# Fitting a Helical Minibinder to a Bacillaceae dUTPase

How can a small protein grip a surface that is partly oily and partly charged? Burying nonpolar side chains is favorable, but a polar group that gives up its water needs a partner in exchange. Our site poses both problems, with aromatic, aliphatic and charged residues spread over helices and a neighboring loop. It belongs to a Bacillaceae dUTPase, an enzyme that hydrolyzes dUTP.

Target sequence: MELTTLFKRQKELDDYIEQKHDLKSRDLFDEKILALFVEISELANETRCFKFWSLKEPSPKQVILEEYVDGIHFLLSLGLSRNLTPEKAEPFEQEITTTALFNQMYRAIDYFKDQQDEQTFLIVFELYLKLARQLGFTDNDILNAYHDKNNVNFKRQDNNY

Starting binder, 63 residues: MFSRFERAVNEYASGPDVTPEARRFLRQLMAEVLYALGDPSLSEEEKEAVVDEAIRKARNYFQ

This is the structural model for those sequences.
């Protein structure tokens, strides 16, 4: 997946939010890390992959995709906050259960939080792209949903949301 | 034990002419080690074995 345009669009949104809320001089890394942990957990709930006690179906694929894209926004924003803007990321090619992949995500995010370098950032991103494949999403699915969601996020800021 | 793996990976990643594919392979090994070291069902000896195997895989990849 090419990331350059995604980082550009995310920077436009992040700059807009920071100016509107007078946040330009603040380091929001810790807040964004927590937000990413929350988004990963919300995504897991929509997939229901860990709910061995329940027969309920996962949420509709479009609902899962919308939640998945929220994680993309925070990943891009985290990279920007540390000047980590790699041009490409590709999904890992490991055989893994969806539940184990979510559990790997928590470890990888925590390690990136401590190291704050490009390789640990890419580990998180590439695990997350593998998760998209597990959930049946293509690069085009992600890109289209990201741009749609990004427009909604600008509208929320325009309404003082 | 994780620092020993981390040093080995950084040695290979810092080599001349490391391809993007080779860097991604090393990242995948790191993700696997991070997950295993966080597994409470593994003993310290089992975790050391996971690290040793990951270092062996990295070494073999760069032969």
């Amino acid at each position: 997946m090419e990331l350059t345009t995604l980082f550009k669009r995310q920077k436009e949104l992040d700059d807009y939010i920071e100016q509107k809320h007078d946040l330009k001089s603040r380091d929001l890394f810790d807040e964004k890390i927590l937000a990413l942990f929350v988004e990963i957990s919300e995504l897991a709930n929509e997939t229901r992959c860990f709910k061995f006690w329940s027969l309920k179906e996962p949420s509709p694929k479009q609902v899962i995709l919308e939640e998945y894209v929220d994680g993309i926004h925070f990943l891009l924003s985290l990279g920007l906050s540390r000047n980590l803007t790699p041009e490409k990321a590709e999904p890992f090619e490991q055989e893994i259960t969806t539940t184990a992949l979510f559990n790997q995500m928590y470890r990888a995010i925590d390690y990136f939080k401590d190291q704050q370098d490009e390789q640990t950032f890419l580990i998180v991103f590439e695990l997350y792209l593998k998760l998209a494949r597990q959930l049946g999403f293509t690069d085009n699915d992600i890109l289209n949903a990201y741009h749609d969601k990004n427009n909604v996020n600008f509208k929320r800021q325009d309404n003082n949301y | 034990m994780f620092s020993r793996f981390e040093r080995a990976v950084n040695e290979y990643a810092s080599g001349p002419d490391v391809t993007p594919e080779a860097r991604r392979f090393l990242r995948q090994l790191m993700a696997e080690v991070l997950y295993a070291l966080g597994d409470p069902s593994l003993s310290e000896e089992e975790k050391e074995a996971v690290v040793d195997e990951a270092i062996r895989k990295a070494r073999n990849y760069f032969q």

All structures here are computed, so every effect on binding is a prediction, not a measurement.

The binder's second helix makes most of the initial contact, reaching from the target's loop around Phe92 to its helical residues Arg107, Tyr111 and Ile123. The first helix also meets target Tyr111. Each variant mutates the baseline, meaning the best binder so far, and is compared with it.

## 1. Positions 23 and 30

Does the variant with arginine 23 to lysine and methionine 30 to valine lose affinity? No, it is predicted to gain affinity, and it becomes the baseline.

Binder Met30 rests on target Ile123, whereas the compact, branched Val30 meets both Ile123 and Tyr111, plausibly a snugger nonpolar fit. Position 23 only grazes target Gln119 either way. The backbone hydrogen bond to target Arg107 also passes from binder Gly38 to Leu34. Neither mutation can be credited alone.

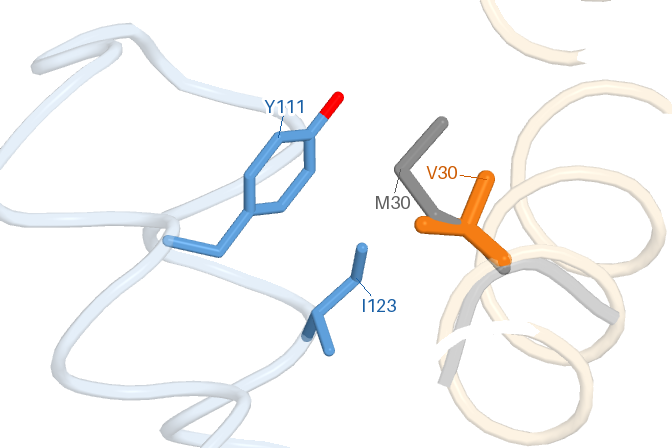
Methionine 30 to valine beside target Tyr111 and Ile123, with the old side chain gray, the new one orange and target residues blue. Each close-up shows one of several predicted models, with close polar atoms joined by dashes; a bond that most other predictions lack is treated as absent in the text.

## 2. Positions 2 and 23

Is the binder worse after phenylalanine 2 to isoleucine and lysine 23 to isoleucine? Yes, it is predicted to bind far worse.

Binder Phe2 lies against target Tyr111, but Ile2 finds no lasting contact. Position 23 still just brushes target Gln119. Losing the meeting of aromatic rings is a likely cost, though the lysine may matter too.

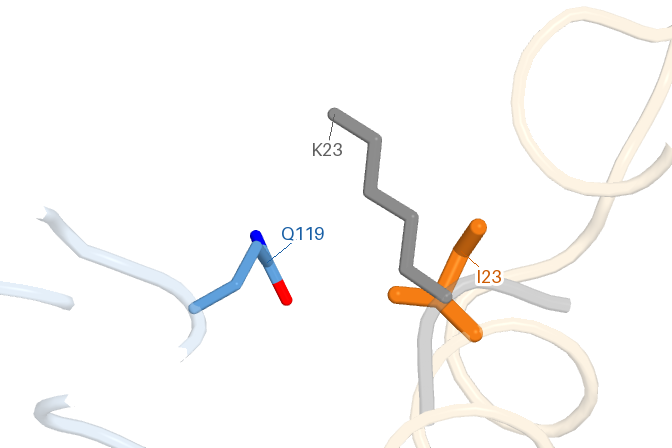
Lysine 23 to isoleucine beside target Gln119.

## 3. Positions 13 and 35

What do alanine 13 to phenylalanine and tyrosine 35 to glycine do to affinity? They raise it in the prediction, and both are carried forward.

Binder Phe13 reaches target Gln119, which alanine does not. Gly35 gives up the tyrosine's packing against target Ala100 and Gln104. Meanwhile binder Arg24 gains a salt bridge to target Glu126 and a hydrogen bond to the Glu90 backbone, and binder Leu34 meets target Ala108. Perhaps shedding one ring lets the helix settle while the other adds contact.

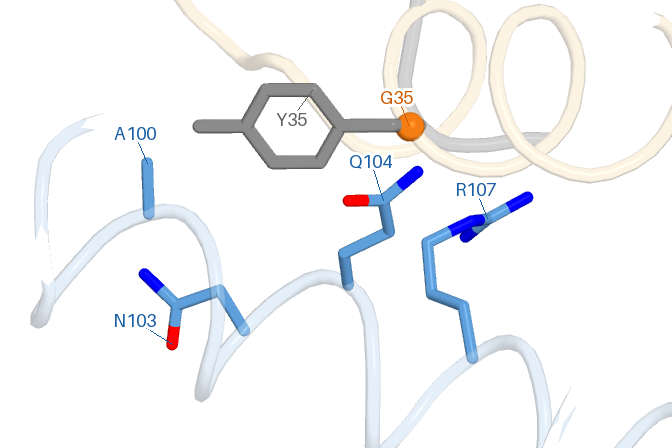
Tyrosine 35 to glycine near target Ala100, Asn103, Gln104 and Arg107.

## 4. Positions 24 and 34

With arginine 24 to asparagine and leucine 34 to tyrosine, would you expect a stronger or weaker binder? Much weaker, by prediction, with no reliable placement on the target.

We can therefore reason only from the baseline. Binder Arg24 bonds to the target backbone at Glu90 and Pro91 and pairs with Glu126, tasks for which asparagine is short and uncharged. Binder Leu34 nestles against target Ala108 and Tyr111, where tyrosine may be too bulky.

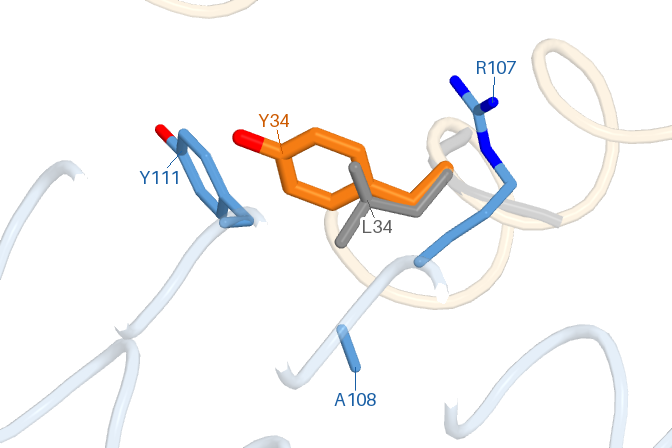
Leucine 34 to tyrosine, laid onto the baseline's pose, with target Arg107, Ala108 and Tyr111.

## 5. Positions 6, 10 and 28

What follows from glutamate 6 to alanine, asparagine 10 to lysine and glutamine 28 to lysine? Predicted binding becomes weaker.

Binder Ala6 cannot keep the glutamate's hydrogen bond to target Tyr111, and binder Leu34 also slips off that ring. Lys10 only skims target Gln115, while Lys28 keeps the contact with target Phe92. The weakened hold on Tyr111 is the likeliest explanation.

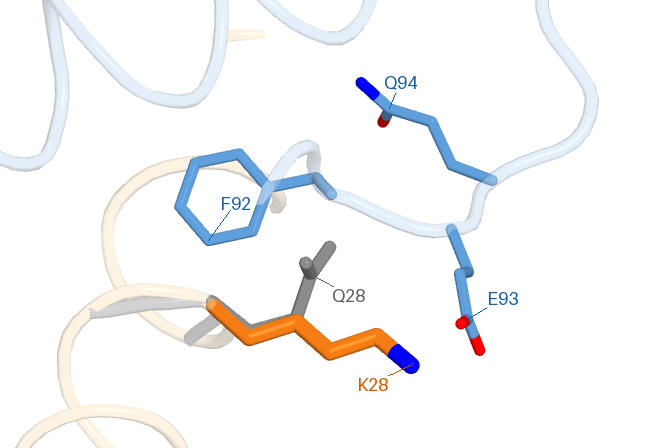
Glutamine 28 to lysine beside target Phe92, Glu93 and Gln94.

## 6. Positions 3 and 28

Can you tell whether serine 3 to glutamate with glutamine 28 to lysine binds more tightly or more loosely? Neither: it is predicted to bind about as well, and the baseline stays.

Position 3 has no persistent target contact. Binder Lys28 still leans on target Phe92 and adds a hydrogen bond to the Glu93 backbone. An extra bond need not pay, perhaps because it merely replaces one with water.

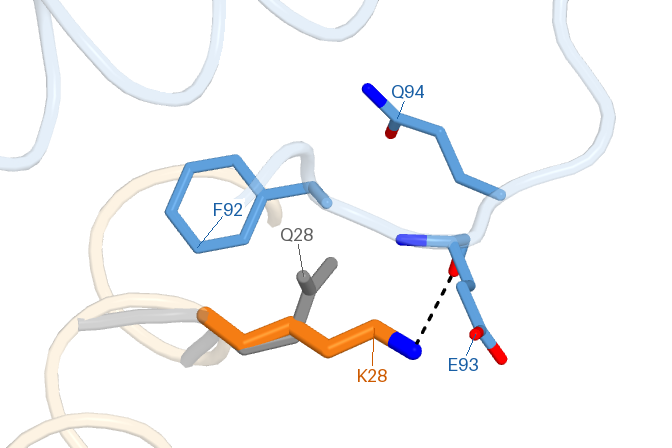
Glutamine 28 to lysine with target loop residues Phe92, Glu93 and Gln94.

## 7. Positions 6 and 31

Does the variant with glutamate 6 to arginine and alanine 31 to proline lose affinity? Yes, the predicted loss is large, and no dependable bound arrangement emerges.

In the baseline, binder Ala31 tucks against target Phe92 and Leu127, its backbone bonding to Gln104. Proline lacks an amide hydrogen and could distort this central helix. Arg6, meanwhile, replaces the acidic partner of target Tyr111 with a base. Either could be damaging.

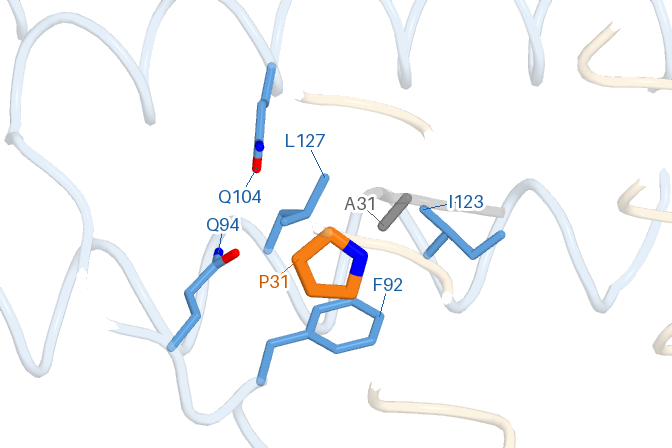
Alanine 31 to proline among target Phe92, Gln94, Gln104, Ile123 and Leu127.

## 8. Positions 23 and 28

Is the binder worse after lysine 23 to leucine and glutamine 28 to aspartate? Yes, its modelled binding is far worse.

Binder Leu23 still meets target Gln119, and Asp28 still meets target Phe92, although binder Arg24 stops packing against target Glu90. These contacts explain little. Charge may explain more, since the variant removes a positive charge and adds a negative one near an acidic loop.

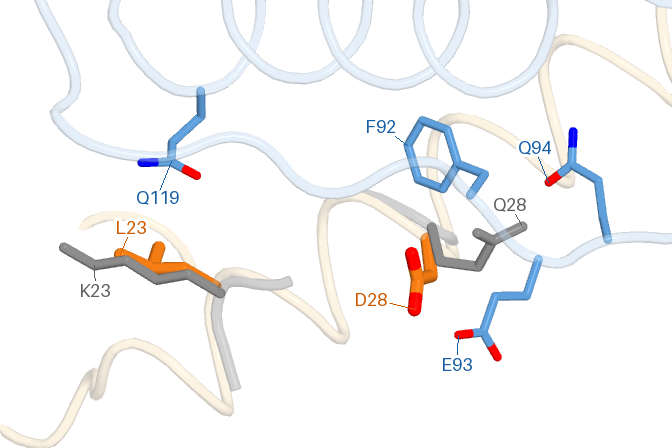
Glutamine 28 to aspartate and lysine 23 to leucine, with target Phe92, Glu93, Gln94 and Gln119.

## 9. Positions 10 and 45

What do asparagine 10 to lysine and glutamate 45 to alanine do to affinity? They leave predicted affinity about the same, and neither is kept.

Neither position holds the target before or after, though binder Gln28 picks up a hydrogen bond to the target's Glu93 backbone. Lys10 and Lys28 have now each appeared in a neutral variant, which points toward Ala6 as the liability in variant 5.

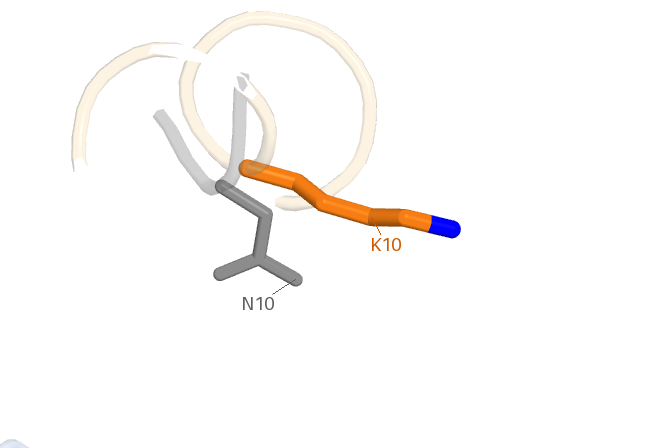
Asparagine 10 to lysine, with no target residue near enough to draw.

## 10. Positions 23 and 34

Would lysine 23 to alanine and leucine 34 to valine make a stronger or weaker binder? A much weaker one, the prediction says.

Binder Ala23 scarcely reaches target Gln119, which the baseline's lysine now packs against. Val34 touches target Arg107 and Tyr111 but loses Ala108 and the backbone bond to Arg107. Binder Arg24 also loses its salt bridge to target Glu126. Shortening both side chains seems to loosen both ends of the helix.

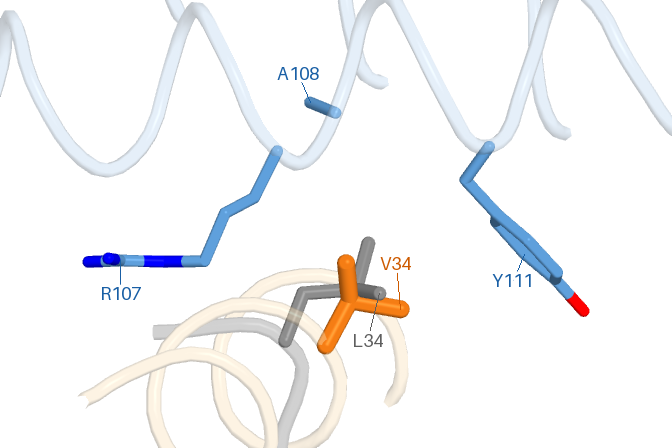
Leucine 34 to valine beside target Arg107, Ala108 and Tyr111.

## 11. Positions 2 and 30

What consequence do phenylalanine 2 to leucine and valine 30 to isoleucine have? Binding is predicted to weaken.

Binder Leu2 keeps contact with target Tyr111, and Ile30 keeps both Tyr111 and Ile123. Binder Gly38 even regains its backbone bond to target Arg107. The contacts do not explain the decline, though a missing ring or an extra carbon could spoil the fit.

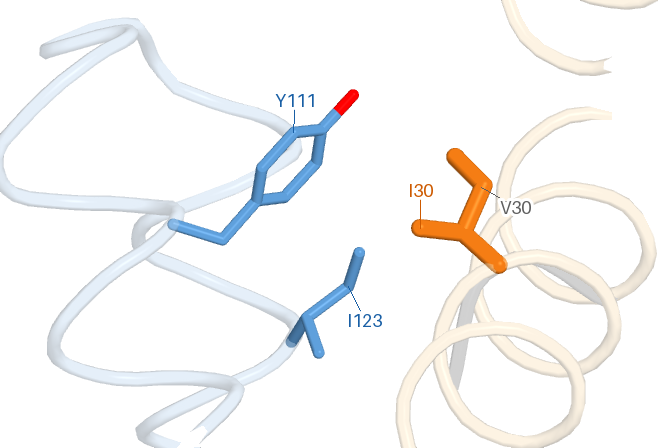
Valine 30 to isoleucine beside target Tyr111 and Ile123.

## 12. Positions 27 and 38

Does arginine 27 to histidine with glycine 38 to aspartate bind more tightly or more loosely than the baseline? Far more loosely, in the prediction.

Binder Arg27 spans target Phe92, Gln119, Leu122 and Ile123, hydrogen bonding to Gln119 and forming a salt bridge with Glu126. His27 keeps Phe92 and hydrogen bonds to Glu126, but loses the others. Asp38 gains a salt bridge to target Arg107, yet the binder shifts, moving its Glu6 off target Tyr111 and near the like-charged Asp117. The new ion pair apparently cannot compensate.

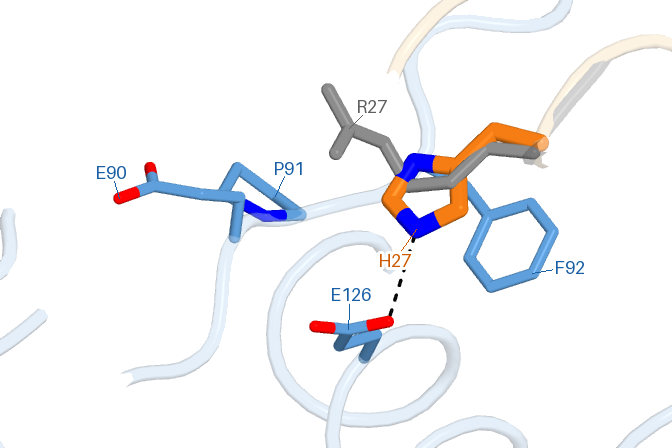
Arginine 27 to histidine, with the old binder laid onto the new pose, beside target Glu90, Pro91, Phe92 and Glu126.

## 13. Positions 6 and 38

Does the variant with glutamate 6 to valine and glycine 38 to tyrosine lose affinity? Yes, it is predicted to lose a great deal.

Binder Val6 cannot hydrogen bond to target Tyr111 and hardly touches it. Tyr38 lies against target Arg107 and takes over the backbone bond from binder Leu34. Again, added contact at position 38 seems a poor trade for what Glu6 provides.

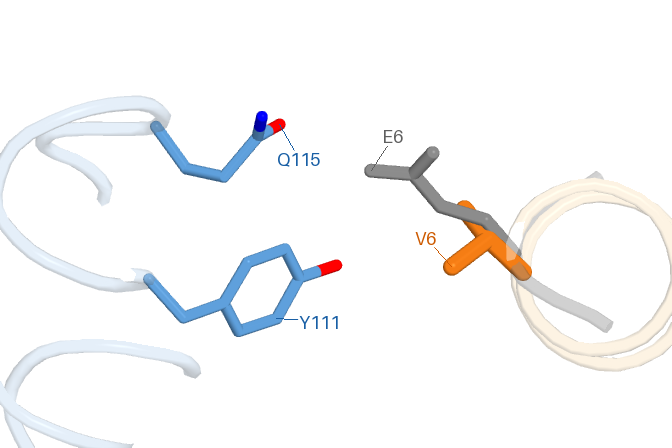
Glutamate 6 to valine near target Tyr111 and Gln115.

## 14. Positions 28, 32 and 57

Is the binder worse after glutamine 28 to lysine, glutamate 32 to aspartate and lysine 57 to glutamate? No, it is predicted to bind better, and it becomes the baseline.

Binder Lys28 now lies along target Gln94 as well as Phe92. Position 32 only brushes target Gln104 either way, and position 57, on the third helix, has no steady contact. Because Lys28 brought no gain in variant 6, the benefit may depend on its companions.

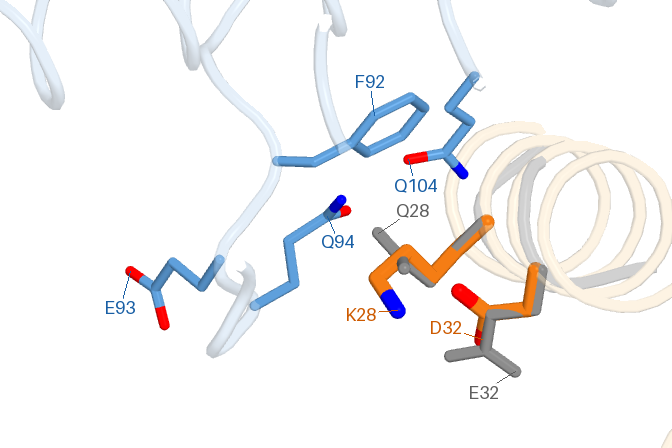
Glutamine 28 to lysine and glutamate 32 to aspartate, with target Phe92, Glu93, Gln94 and Gln104.

## 15. Positions 12 and 28

What do tyrosine 12 to leucine and lysine 28 to glutamate do to affinity? They reduce it, according to the prediction.

Binder Glu28 keeps target Phe92 but loses Gln94, and it brings negative charge near target Glu93, as aspartate did earlier. Position 12 has no sustained target contact, although replacing its ring could affect the binder's own fold.

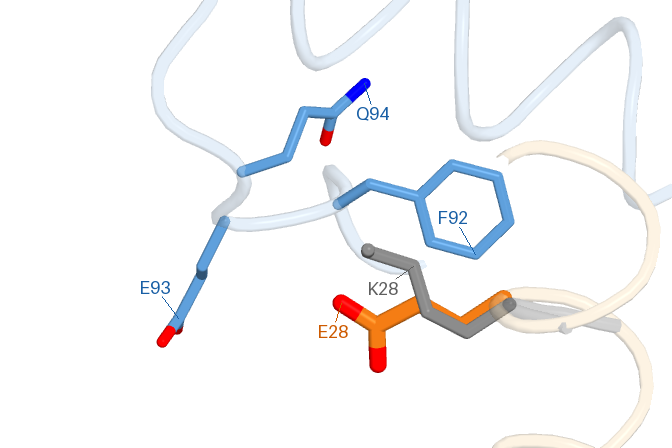
Lysine 28 to glutamate beside target Phe92, Glu93 and Gln94.

## 16. Positions 5 and 6

With phenylalanine 5 to leucine and glutamate 6 to alanine, is the binder stronger or weaker? Its predicted binding is much weaker.

Binder Ala6 again forfeits the hydrogen bond and packing against target Tyr111. Position 5 does not engage the target with either side chain. The drop exceeds that in variant 5, so Phe5 may help support the first helix, though the baselines also differ.

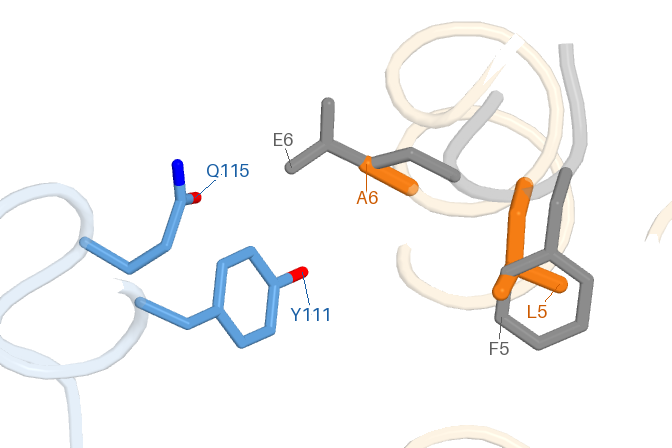
Glutamate 6 to alanine and phenylalanine 5 to leucine, with target Tyr111 and Gln115.

## 17. Positions 27, 34 and 38

What follows from arginine 27 to lysine, leucine 34 to valine and glycine 38 to alanine? Predicted binding becomes far weaker, with no trustworthy position for the binder.

Binder Lys27 keeps the charge but lacks arginine's flat, branching head, which may be needed to engage target Gln119 and Glu126 together. Val34 shortens the side chain that meets target Ala108, and Ala38 adds bulk near target Arg107. Their effects cannot be separated.

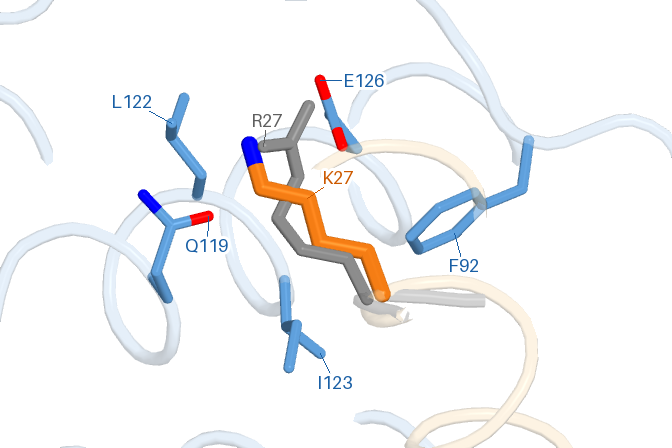
Arginine 27 to lysine, laid onto the baseline's pose, with target Phe92, Gln119, Leu122, Ile123 and Glu126.

## 18. Positions 2 and 24

Does phenylalanine 2 to tryptophan with arginine 24 to valine bind more tightly or more loosely? It is expected to bind far more loosely.

Binder Trp2 still rests on target Tyr111. Val24, however, loses all of the arginine's hold on target Glu90, Pro91 and Glu126. A short hydrocarbon can supply neither hydrogen bonds nor charge, making it the likelier cause.

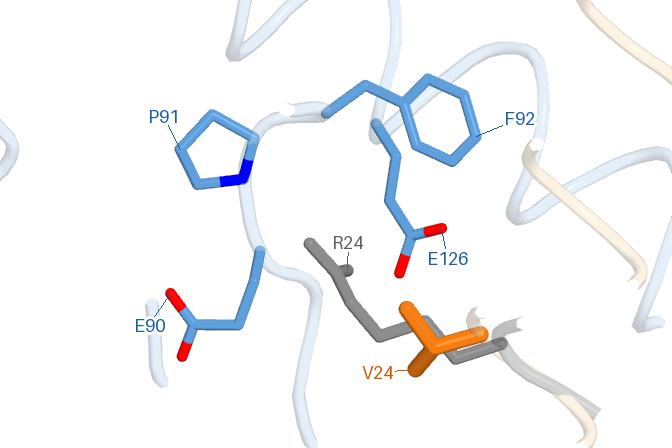
Arginine 24 to valine beside target Glu90, Pro91, Phe92 and Glu126.

## What this target asks of a binder

The best design is variant 14, which includes the mutations of variants 1 and 3. It is predicted to bind far better than the start, with a confidently modelled interface.

Final sequence: MFSRFERAVNEYFSGPDVTPEAKRFLRKLVADVLGALGDPSLSEEEKEAVVDEAIREARNYFQ

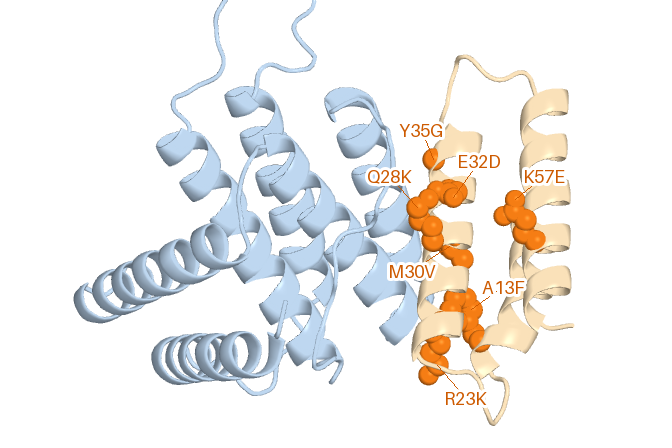
The final complex, with the target pale blue, the binder pale orange and side chains that differ from the start as orange spheres.

Since mutations came in groups, each positional preference is an inference. Toward the target's acidic loop and Glu126, the predictions favor long, positively charged side chains: binder Arg24 to reach the loop backbone, and Arg27 to combine packing with polar bonds. Lysine or glutamine suits position 28, against target Phe92. Binder Lys23 and Phe13 both lie against target Gln119.

Around target Tyr111, they favor binder Phe2 for its ring and Glu6 for its hydrogen bond. The center calls for closely sized nonpolar residues: binder Val30 against target Tyr111 and Ile123, Ala31 against Phe92 and Leu127, and Leu34 against Ala108 and Tyr111. Glycine serves at binder positions 35 and 38.

The predictions argue against replacing either arginine or Glu6, putting an acid at 28 or a nonpolar residue at 23, resizing Leu34, placing proline in the contact helix, or enlarging position 38 for a new contact while giving up established ones.